# Designing a minibinder against ribonuclease HII

The target is ribonuclease HII from a viral metagenome.

Target sequence: MPYDLRFKDDDLVEVGIDETGRGALFGRMYVGAVVLPNELDCFFDNGAGLSEIKDSKKLTERKRGILYDYVKECAIDYSVVWCSNETIDQYNVLQADLMTMHKALESLVVPVQRVLVDGDCWKPWSGHDDVEVHKVIGGDAKYLAIAGAAILAKVERDNWVQSVCDEHPEWDVRYSLRGNKGYGAAKHMAGLKEFGPTPLHRMSFAPCSGGAAVPGKWLGTD

Starting binder: SLSDEEKREAVEVVIAKLERRIRETDSEEDALEYRIPIRQMQYALKQGMFEVAYIKAEEAEEEYGL

Predicted starting complex, target first:
């Protein structure tokens, strides 16, 4: 399926936004935000890199790394931000996601006029009532800016997990983190049963504590 | 405060410095890092977003020691 470059043919500054790591048992959740030019010139439009972005969820790690560079080079602005496992435990994962998406938008220098967000949830961005918002279910398969945001977030989160494993090689042995990126694959679950959670595990998630999340209401906007 | 023309001139100086860094490096990774702010500044200037271009230039100056 071809990706759309823009939601609408106009001159509004349009941002695609997506998160990664929401379902992981371990560590940070990342959010990417990407602003693409209204027209991709023939270099980027006819390059194999942009056509490969069209299957972002099915990419190999090597191809995703190449596309990471292409997205950064073709974007007119972008941001990648994160929240900790502690924020997720404090507020629940949905509220942490929405807070982190606002943080991603606030990190952009360009004046945001339209947001295309992957998924079906949004919370009004305080002080930005004039910003047009579109929730796009499966948006990382529909809009190039959302797909680009997903790639940026995914690569940066995977690099972060790699750096944690470099610092704590015993955690990679116990939980197989390099391979599962903190998600609840069989070896991760076995490690939790044998060794218990680390300080970076999401204690509000049942496999890590056996307990329910303690929901907090994020109070950042009306 | 700087006029739009003064901002454009400052931005063009930073672009030239980054272009020099690209010519002097053998590292494709470093060249990519320098091209990113150049493209962002050039796009902002083209759209008349002189404050955006100027902020991007200041960020590049700090990050790369220009």
């Amino acid at each position: 399926m071809p990706y759309d470059l823009r939601f609408k043919d106009d001159d509004l500054v349009e941002v695609g936004i997506d998160e990664t790591g929401r379902g992981a048992l371990f560590g940070r959740m990342y959010v990417g935000a990407v602003v693409l030019p209204n027209e991709l010139d023939c270099f980027f439009d006819n390059g194999a890199g942009l056509s490969e972005i069209k299957d972002s969820k099915k990419l190999t790690e090597r191809k995703r790394g190449i596309l990471y560079d292409y997205v950064k080079e073709c974007a007119i602005d972008y941001s990648v931000v994160w929240c900790s496992n502690e924020t997720i435990d404090q507020y629940n994962v949905l509220q942490a996601d929405l807070m982190t998406m606002h943080k991603a938008l606030e990190s952009l220098v360009v004046p945001v006029q339209r947001v295309l967000v992957d998924g079906d949830c949004w919370k009004p961005w305080s002080g930005h009532d004039d910003v047009e918002v579109h929730k796009v279910i499966g948006g990382d398969a529909k809009y190039l800016a959302i797909a680009g945001a997903a790639i940026l977030a995914k690569v940066e989160r995977d690099n972060w997990v790699q750096s944690v494993c470099d610092e704590h090689p015993e955690w990679d042995v116990r939980y197989s983190l390099r391979g599962n990126k903190g998600y609840g694959a069989a070896k991760h679950m076995a490690g939790l049963k044998e060794f218990g959670p680390t300080p970076l595990h999401r204690m509000s998630f049942a496999p890590c504590s056996g307990g329910a999340a303690v929901p907090g209401k994020w109070l950042g906007t009306d | 405060s700087l006029s739009d023309e003064e901002k454009r001139e400052a931005v063009e100086v930073v672009i030239a410095k980054l272009e020099r860094r690209i010519r002097e490096t053998d590292s494709e990774e470093d060249a990519l890092e320098y091209r990113i702010p150049i493209r962002q500044m050039q796009y902002a200037l083209k759209q008349g977003m002189f404050e955006v271009a100027y902020i991007k230039a200041e960020e590049a100056e700090e990050e790369y020691g220009l």

All structures here are computed, and each mutation's effect is inferred from the predicted interface rather than measured.

## Y to F at position 43

What happens when this tyrosine in the binder's second helix loses its hydroxyl?

Result: The candidate comes out far behind the starting template in the prediction. Y43 rests against the target's I76, but with F43 the binder has no reliable placement. A purely nonpolar side chain may not suit this spot.

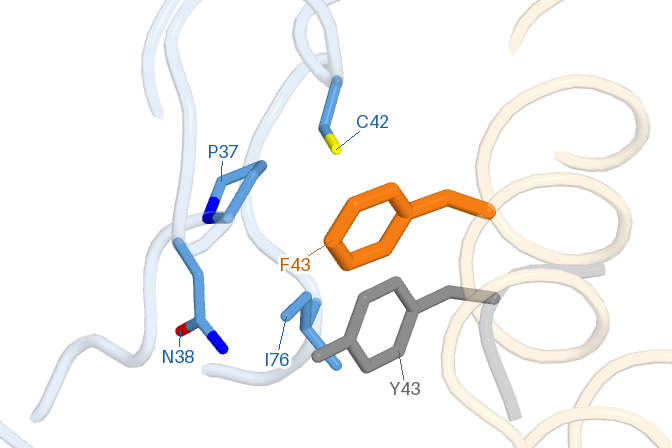
Y to F at position 43 near target P37, N38, C42 and I76, with the old side chain gray, the new orange and target residues blue. Each close-up shows one of several predicted models, with close polar atoms joined by dashes; the text goes by what most predictions agree on, which may be fewer bonds.

## L to M at position 32

Can flexible methionine stand in for leucine in helix 2?

Result: The calculation disfavors it. L32 lies against target D69 and E73, whereas M32 leaves the docking uncertain. Leucine's compact, branched shape may matter.

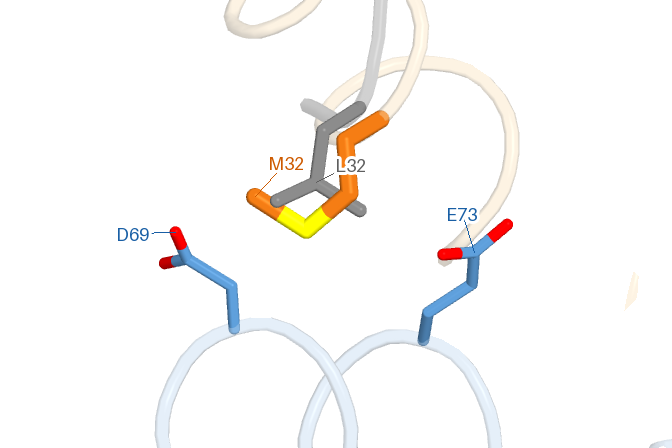
L to M at position 32, beside target D69 and E73.

## I to E at position 36

How does an acid fare one helical turn further along?

Result: It is predicted to impair binding greatly. I36 packs against target K72, and E36 yields no dependable complex. Lysine's hydrocarbon stem may be a more useful partner here than its charged tip.

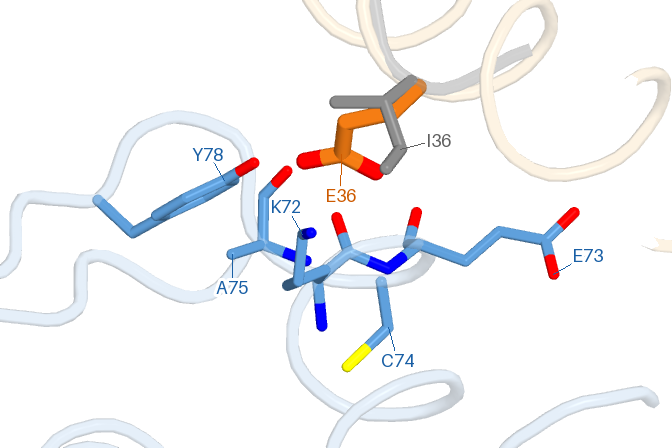
I to E at position 36, overlaid on the template's pose near target K72, E73 and Y78.

## L to Y at position 32

What about an aromatic ring in place of this leucine?

Result: The calculation strongly disfavors it. Leucine's contact with target D69 and E73 gives way to an unresolved binding mode. As with methionine, the longer side chain may fit poorly.

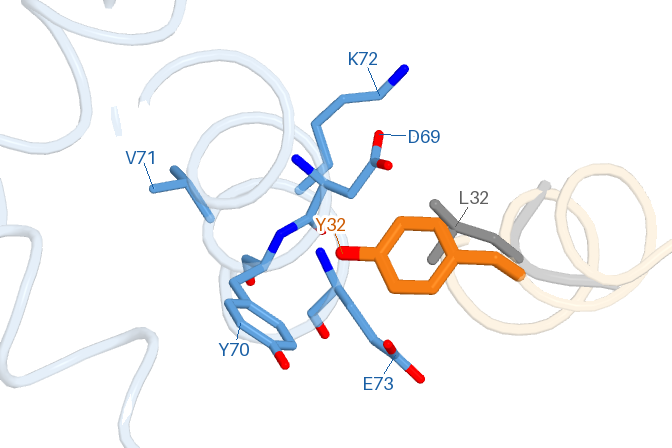
L to Y at position 32, overlaid on the template's pose beside target D69 through E73.

## E to W at position 59

What does tryptophan do at this site in helix 3?

Result: The candidate falls behind in the prediction. E59 only grazes target V109, and with W59 the model cannot settle on an arrangement. A bulky ring may be awkward at this edge.

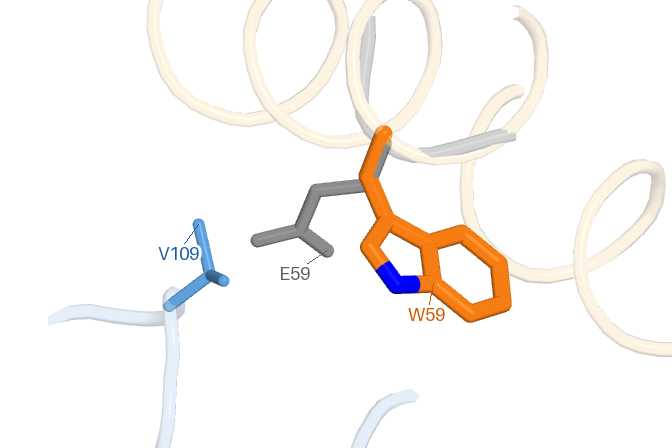
E to W at position 59, overlaid on the template's pose near target V109.

## V to Y at position 52

Can tyrosine replace this valine in helix 3?

Result: Predicted binding is much impaired. V52 nestles against target V109 and V110, while Y52 gives no trustworthy docking. This nonpolar patch probably favors a small partner.

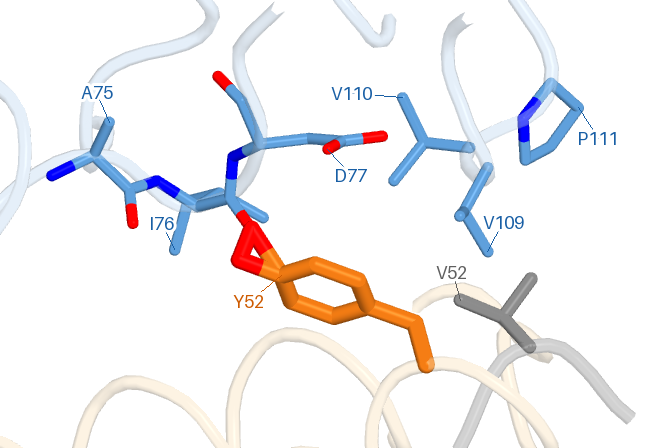
V to Y at position 52, near target I76, D77, V109, V110 and P111.

## I to L at position 55

Does swapping isoleucine for its isomer in helix 3 matter?

Result: The candidate lands far behind in the prediction. I55 leans on target V109, but L55 leaves the binder's position in doubt. Both are equally large and nonpolar, so the branching may be what counts.

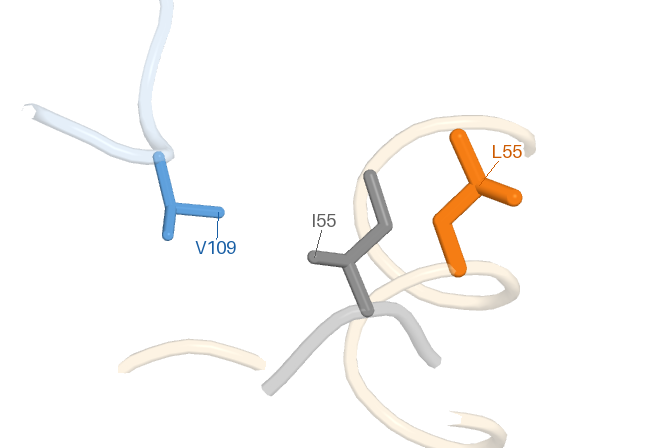
I to L at position 55, beside target V109.

## E to R at position 59

What follows from reversing this residue's charge?

Result: The calculation favors the mutation, and the candidate becomes the template. E59 brushes target V109, and R59 lightly reaches S107 as well. Such faint contacts explain little, though a positive charge may suit the largely acidic target surface.

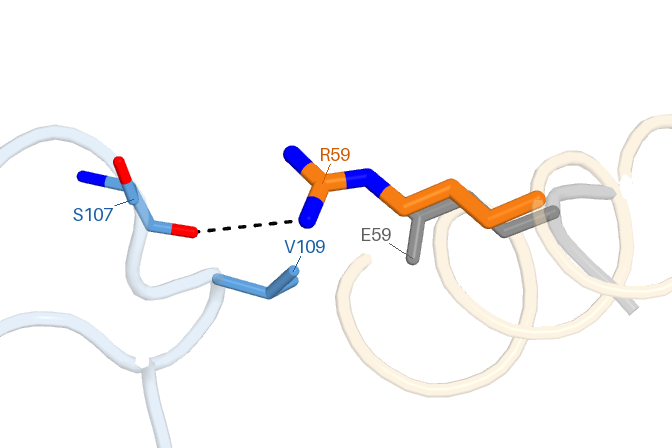
E to R at position 59, near target S107 and V109.

## R to Y at position 35

Can tyrosine take over from this arginine in helix 2?

Result: The calculation weighs heavily against it. R35 forms a salt bridge with target E73, which neutral tyrosine cannot reproduce, and no convincing complex emerges. The charge pair probably helps anchor the helix.

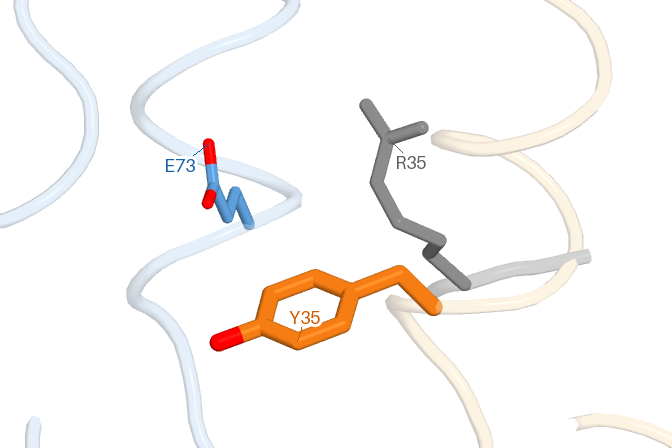
R to Y at position 35, beside target E73.

## M to I at position 49

How does isoleucine fare in the loop between helices 2 and 3?

Result: It is predicted to impair binding. M49 skims target V13, while I49 skims I76. Elsewhere, binder Y43 shifts from target I76 to C74, binder K56 leaves V109, and binder E33 loses a salt bridge to K72. These indirect changes may account for the setback.

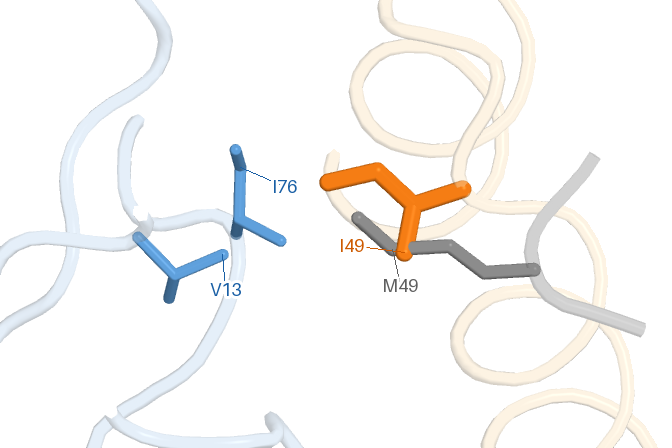
M to I at position 49, near target V13 and I76.

## R to D at position 59

What if this position carries a short acid?

Result: The candidate trails the template by a wide margin in the prediction. R59 lightly touches target S107 and V109, and D59 produces no secure placement. With arginine ahead of glutamate, tryptophan and aspartate, a long, positive side chain seems preferred.

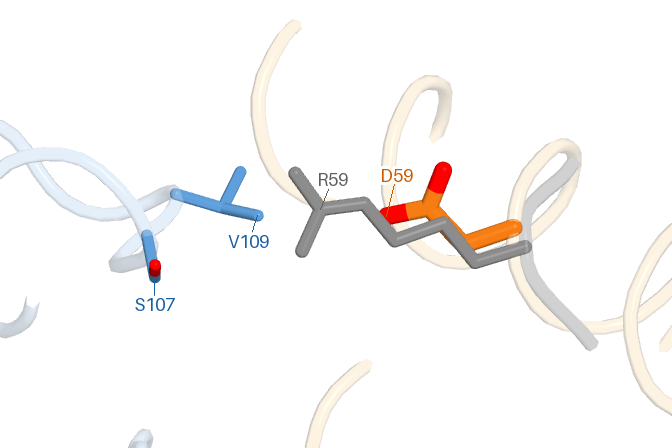
R to D at position 59, near target S107 and V109.

## Y to N at position 43

What does a small amide do in place of this ring?

Result: It is predicted to improve binding greatly, and joins R59 in the template. N43 keeps tyrosine's packing on target P37 and I76 and adds hydrogen bonds to the backbone of E73, C74 and A75. Asparagine can both donate and accept hydrogen bonds, which phenylalanine cannot, and this likely suits the exposed backbone.

Nearby, binder Q40 gains a hydrogen bond to the target's K72 backbone and packs on Y78, while binder Q47 bonds to the N38 backbone. The salt bridge from binder E33 to K72 and the packing of binder K56 on V109 are lost.

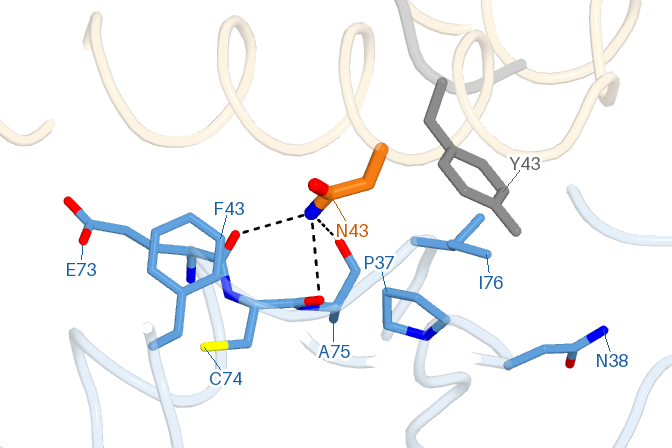
Y to N at position 43, near target P37, N38 and E73 through I76.

## E to G at position 33

What happens when this helix 2 residue loses its side chain?

Result: The prediction is essentially unchanged, and the template keeps E33. Neither residue holds a lasting contact with the target, so the earlier salt bridge appears dispensable.

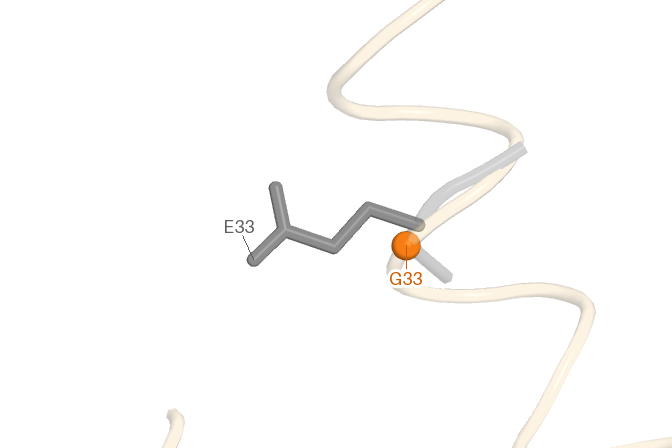
E to G at position 33, with no target residue close enough to draw.

## A to P at position 44

How does proline behave late in helix 2?

Result: The candidate comes out ahead in the prediction, so P44 is carried forward. Like alanine, it makes only glancing contact with target I76. However, binder Q40 gains a hydrogen bond to the target's A75 backbone, N43 trades packing on P37 for A75, and K56 returns to V109. Binder Q47 loses its bonds to N38. Proline often disrupts helices, but here it may reposition its neighbors usefully.

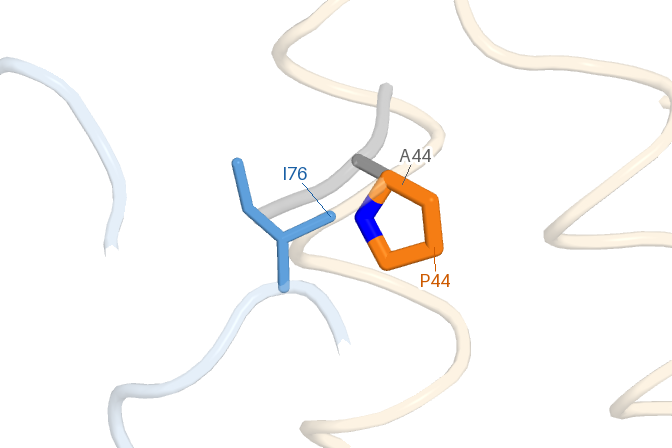
A to P at position 44, beside target I76.

## A to E at position 16

Does an added charge in helix 1 register?

Result: The calculation rates it about level with the template, which retains A16. Neither residue steadily contacts the target. A salt bridge appears between binder R39 and target E73, without a clear benefit.

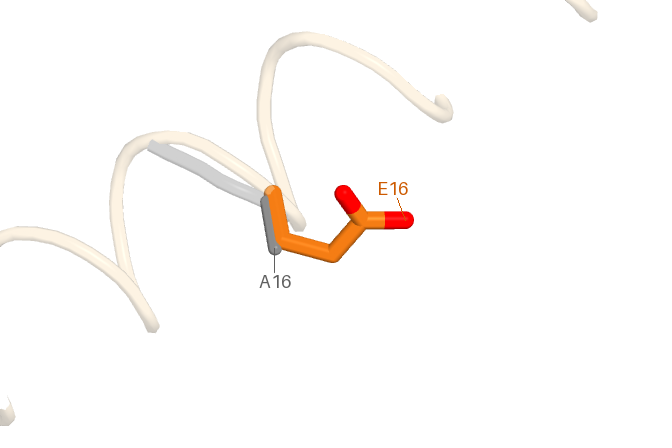
A to E at position 16, with no target residue close enough to draw.

## N to V at position 43

Can valine, of similar size, replace asparagine?

Result: It is sharply disfavored by the calculation. V43 packs on target A75 and I76, but its side chain cannot make asparagine's hydrogen bonds to the E73, C74 and A75 backbone. A new bond from binder K56 to the I76 backbone does not compensate. Small size alone seems insufficient.

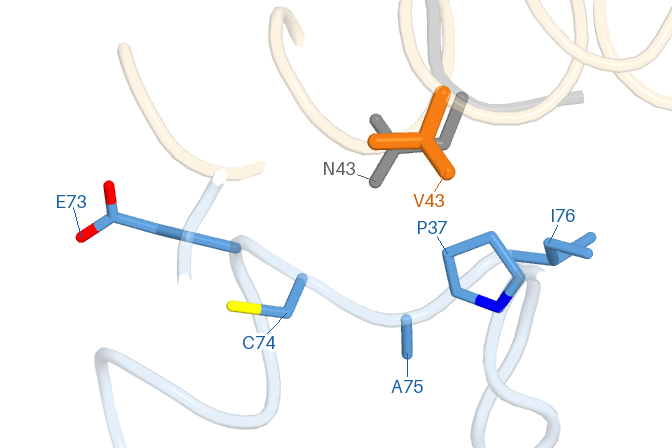
N to V at position 43, near target P37 and E73 through I76.

## Q to S at position 40

Will a shorter polar residue serve in the middle of helix 2?

Result: A large loss of binding is predicted. Q40 hydrogen-bonds to the backbone of target K72 and A75 and lies against Y78, whereas S40 merely brushes I76. Serine probably lacks the reach.

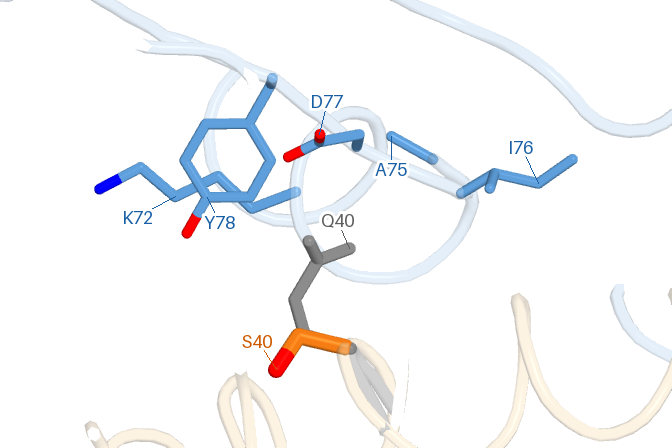
Q to S at position 40, near target K72, A75, I76 and Y78.

## I to D at position 36

How does aspartate compare with isoleucine here?

Result: The candidate ends up far behind in the prediction. D36 exchanges packing on target K72 for a hydrogen bond to Y78. Binder L32 also leaves D69, Q40 loses its bond to the A75 backbone, and N43 loses its bond to the C74 backbone. Together with glutamate, this suggests that nonpolar packing is worth more here than a negative charge.

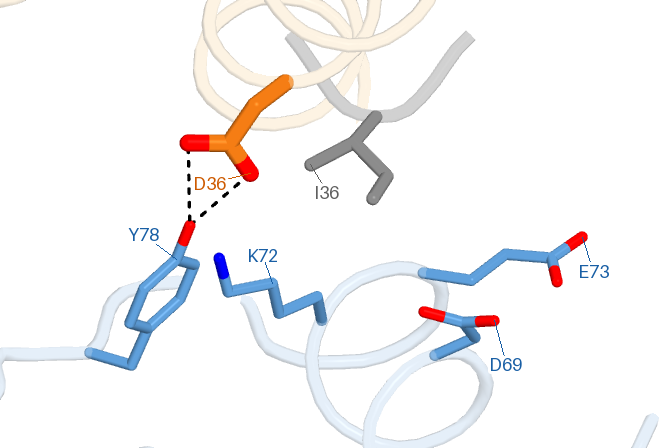
I to D at position 36, near target D69, K72, E73 and Y78.

## The final design

The best design combines E to R at position 59, Y to N at position 43 and A to P at position 44. It comes out far ahead of the start in the prediction, with a confidently modelled interface.

Final sequence: SLSDEEKREAVEVVIAKLERRIRETDSEEDALEYRIPIRQMQNPLKQGMFEVAYIKAERAEEEYGL

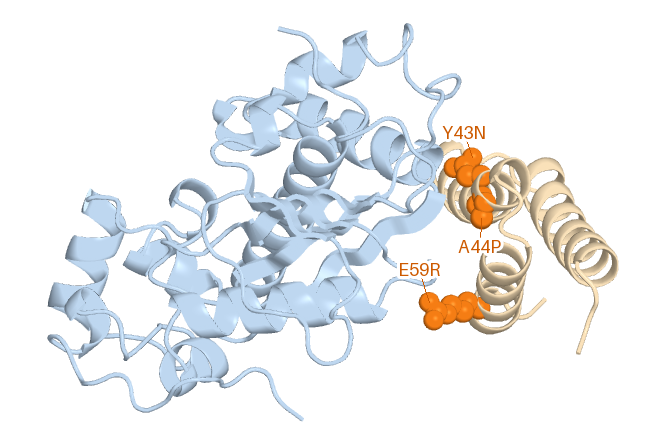
The final complex, with the target pale blue, the binder pale orange and the mutated side chains as orange spheres.

## What this target wants

The predictions favor amides that reach the target's backbone from K72 to A75, supplied by binder Q40 and N43, with P44 alongside. Along the same helix, they favor branched nonpolar L32 and I36 against target D69 and K72, and positive R35 paired with E73. Binder R39 and Q47 add packing on E73 and I76.

In helix 3, the favored arrangement places V52 against target V109 and V110, I55 against V109, K56 in a salt bridge with D77, and arginine at position 59. Binder positions 16 and 33 tolerate the changes tried.

The calculations argue against longer or bulkier side chains at binder positions 32 and 52, tyrosine at 35, acids at 36 and 59, serine at 40, and nonpolar residues at 43. Even conservative swaps, such as isoleucine at 49 or leucine at 55, are predicted to weaken binding.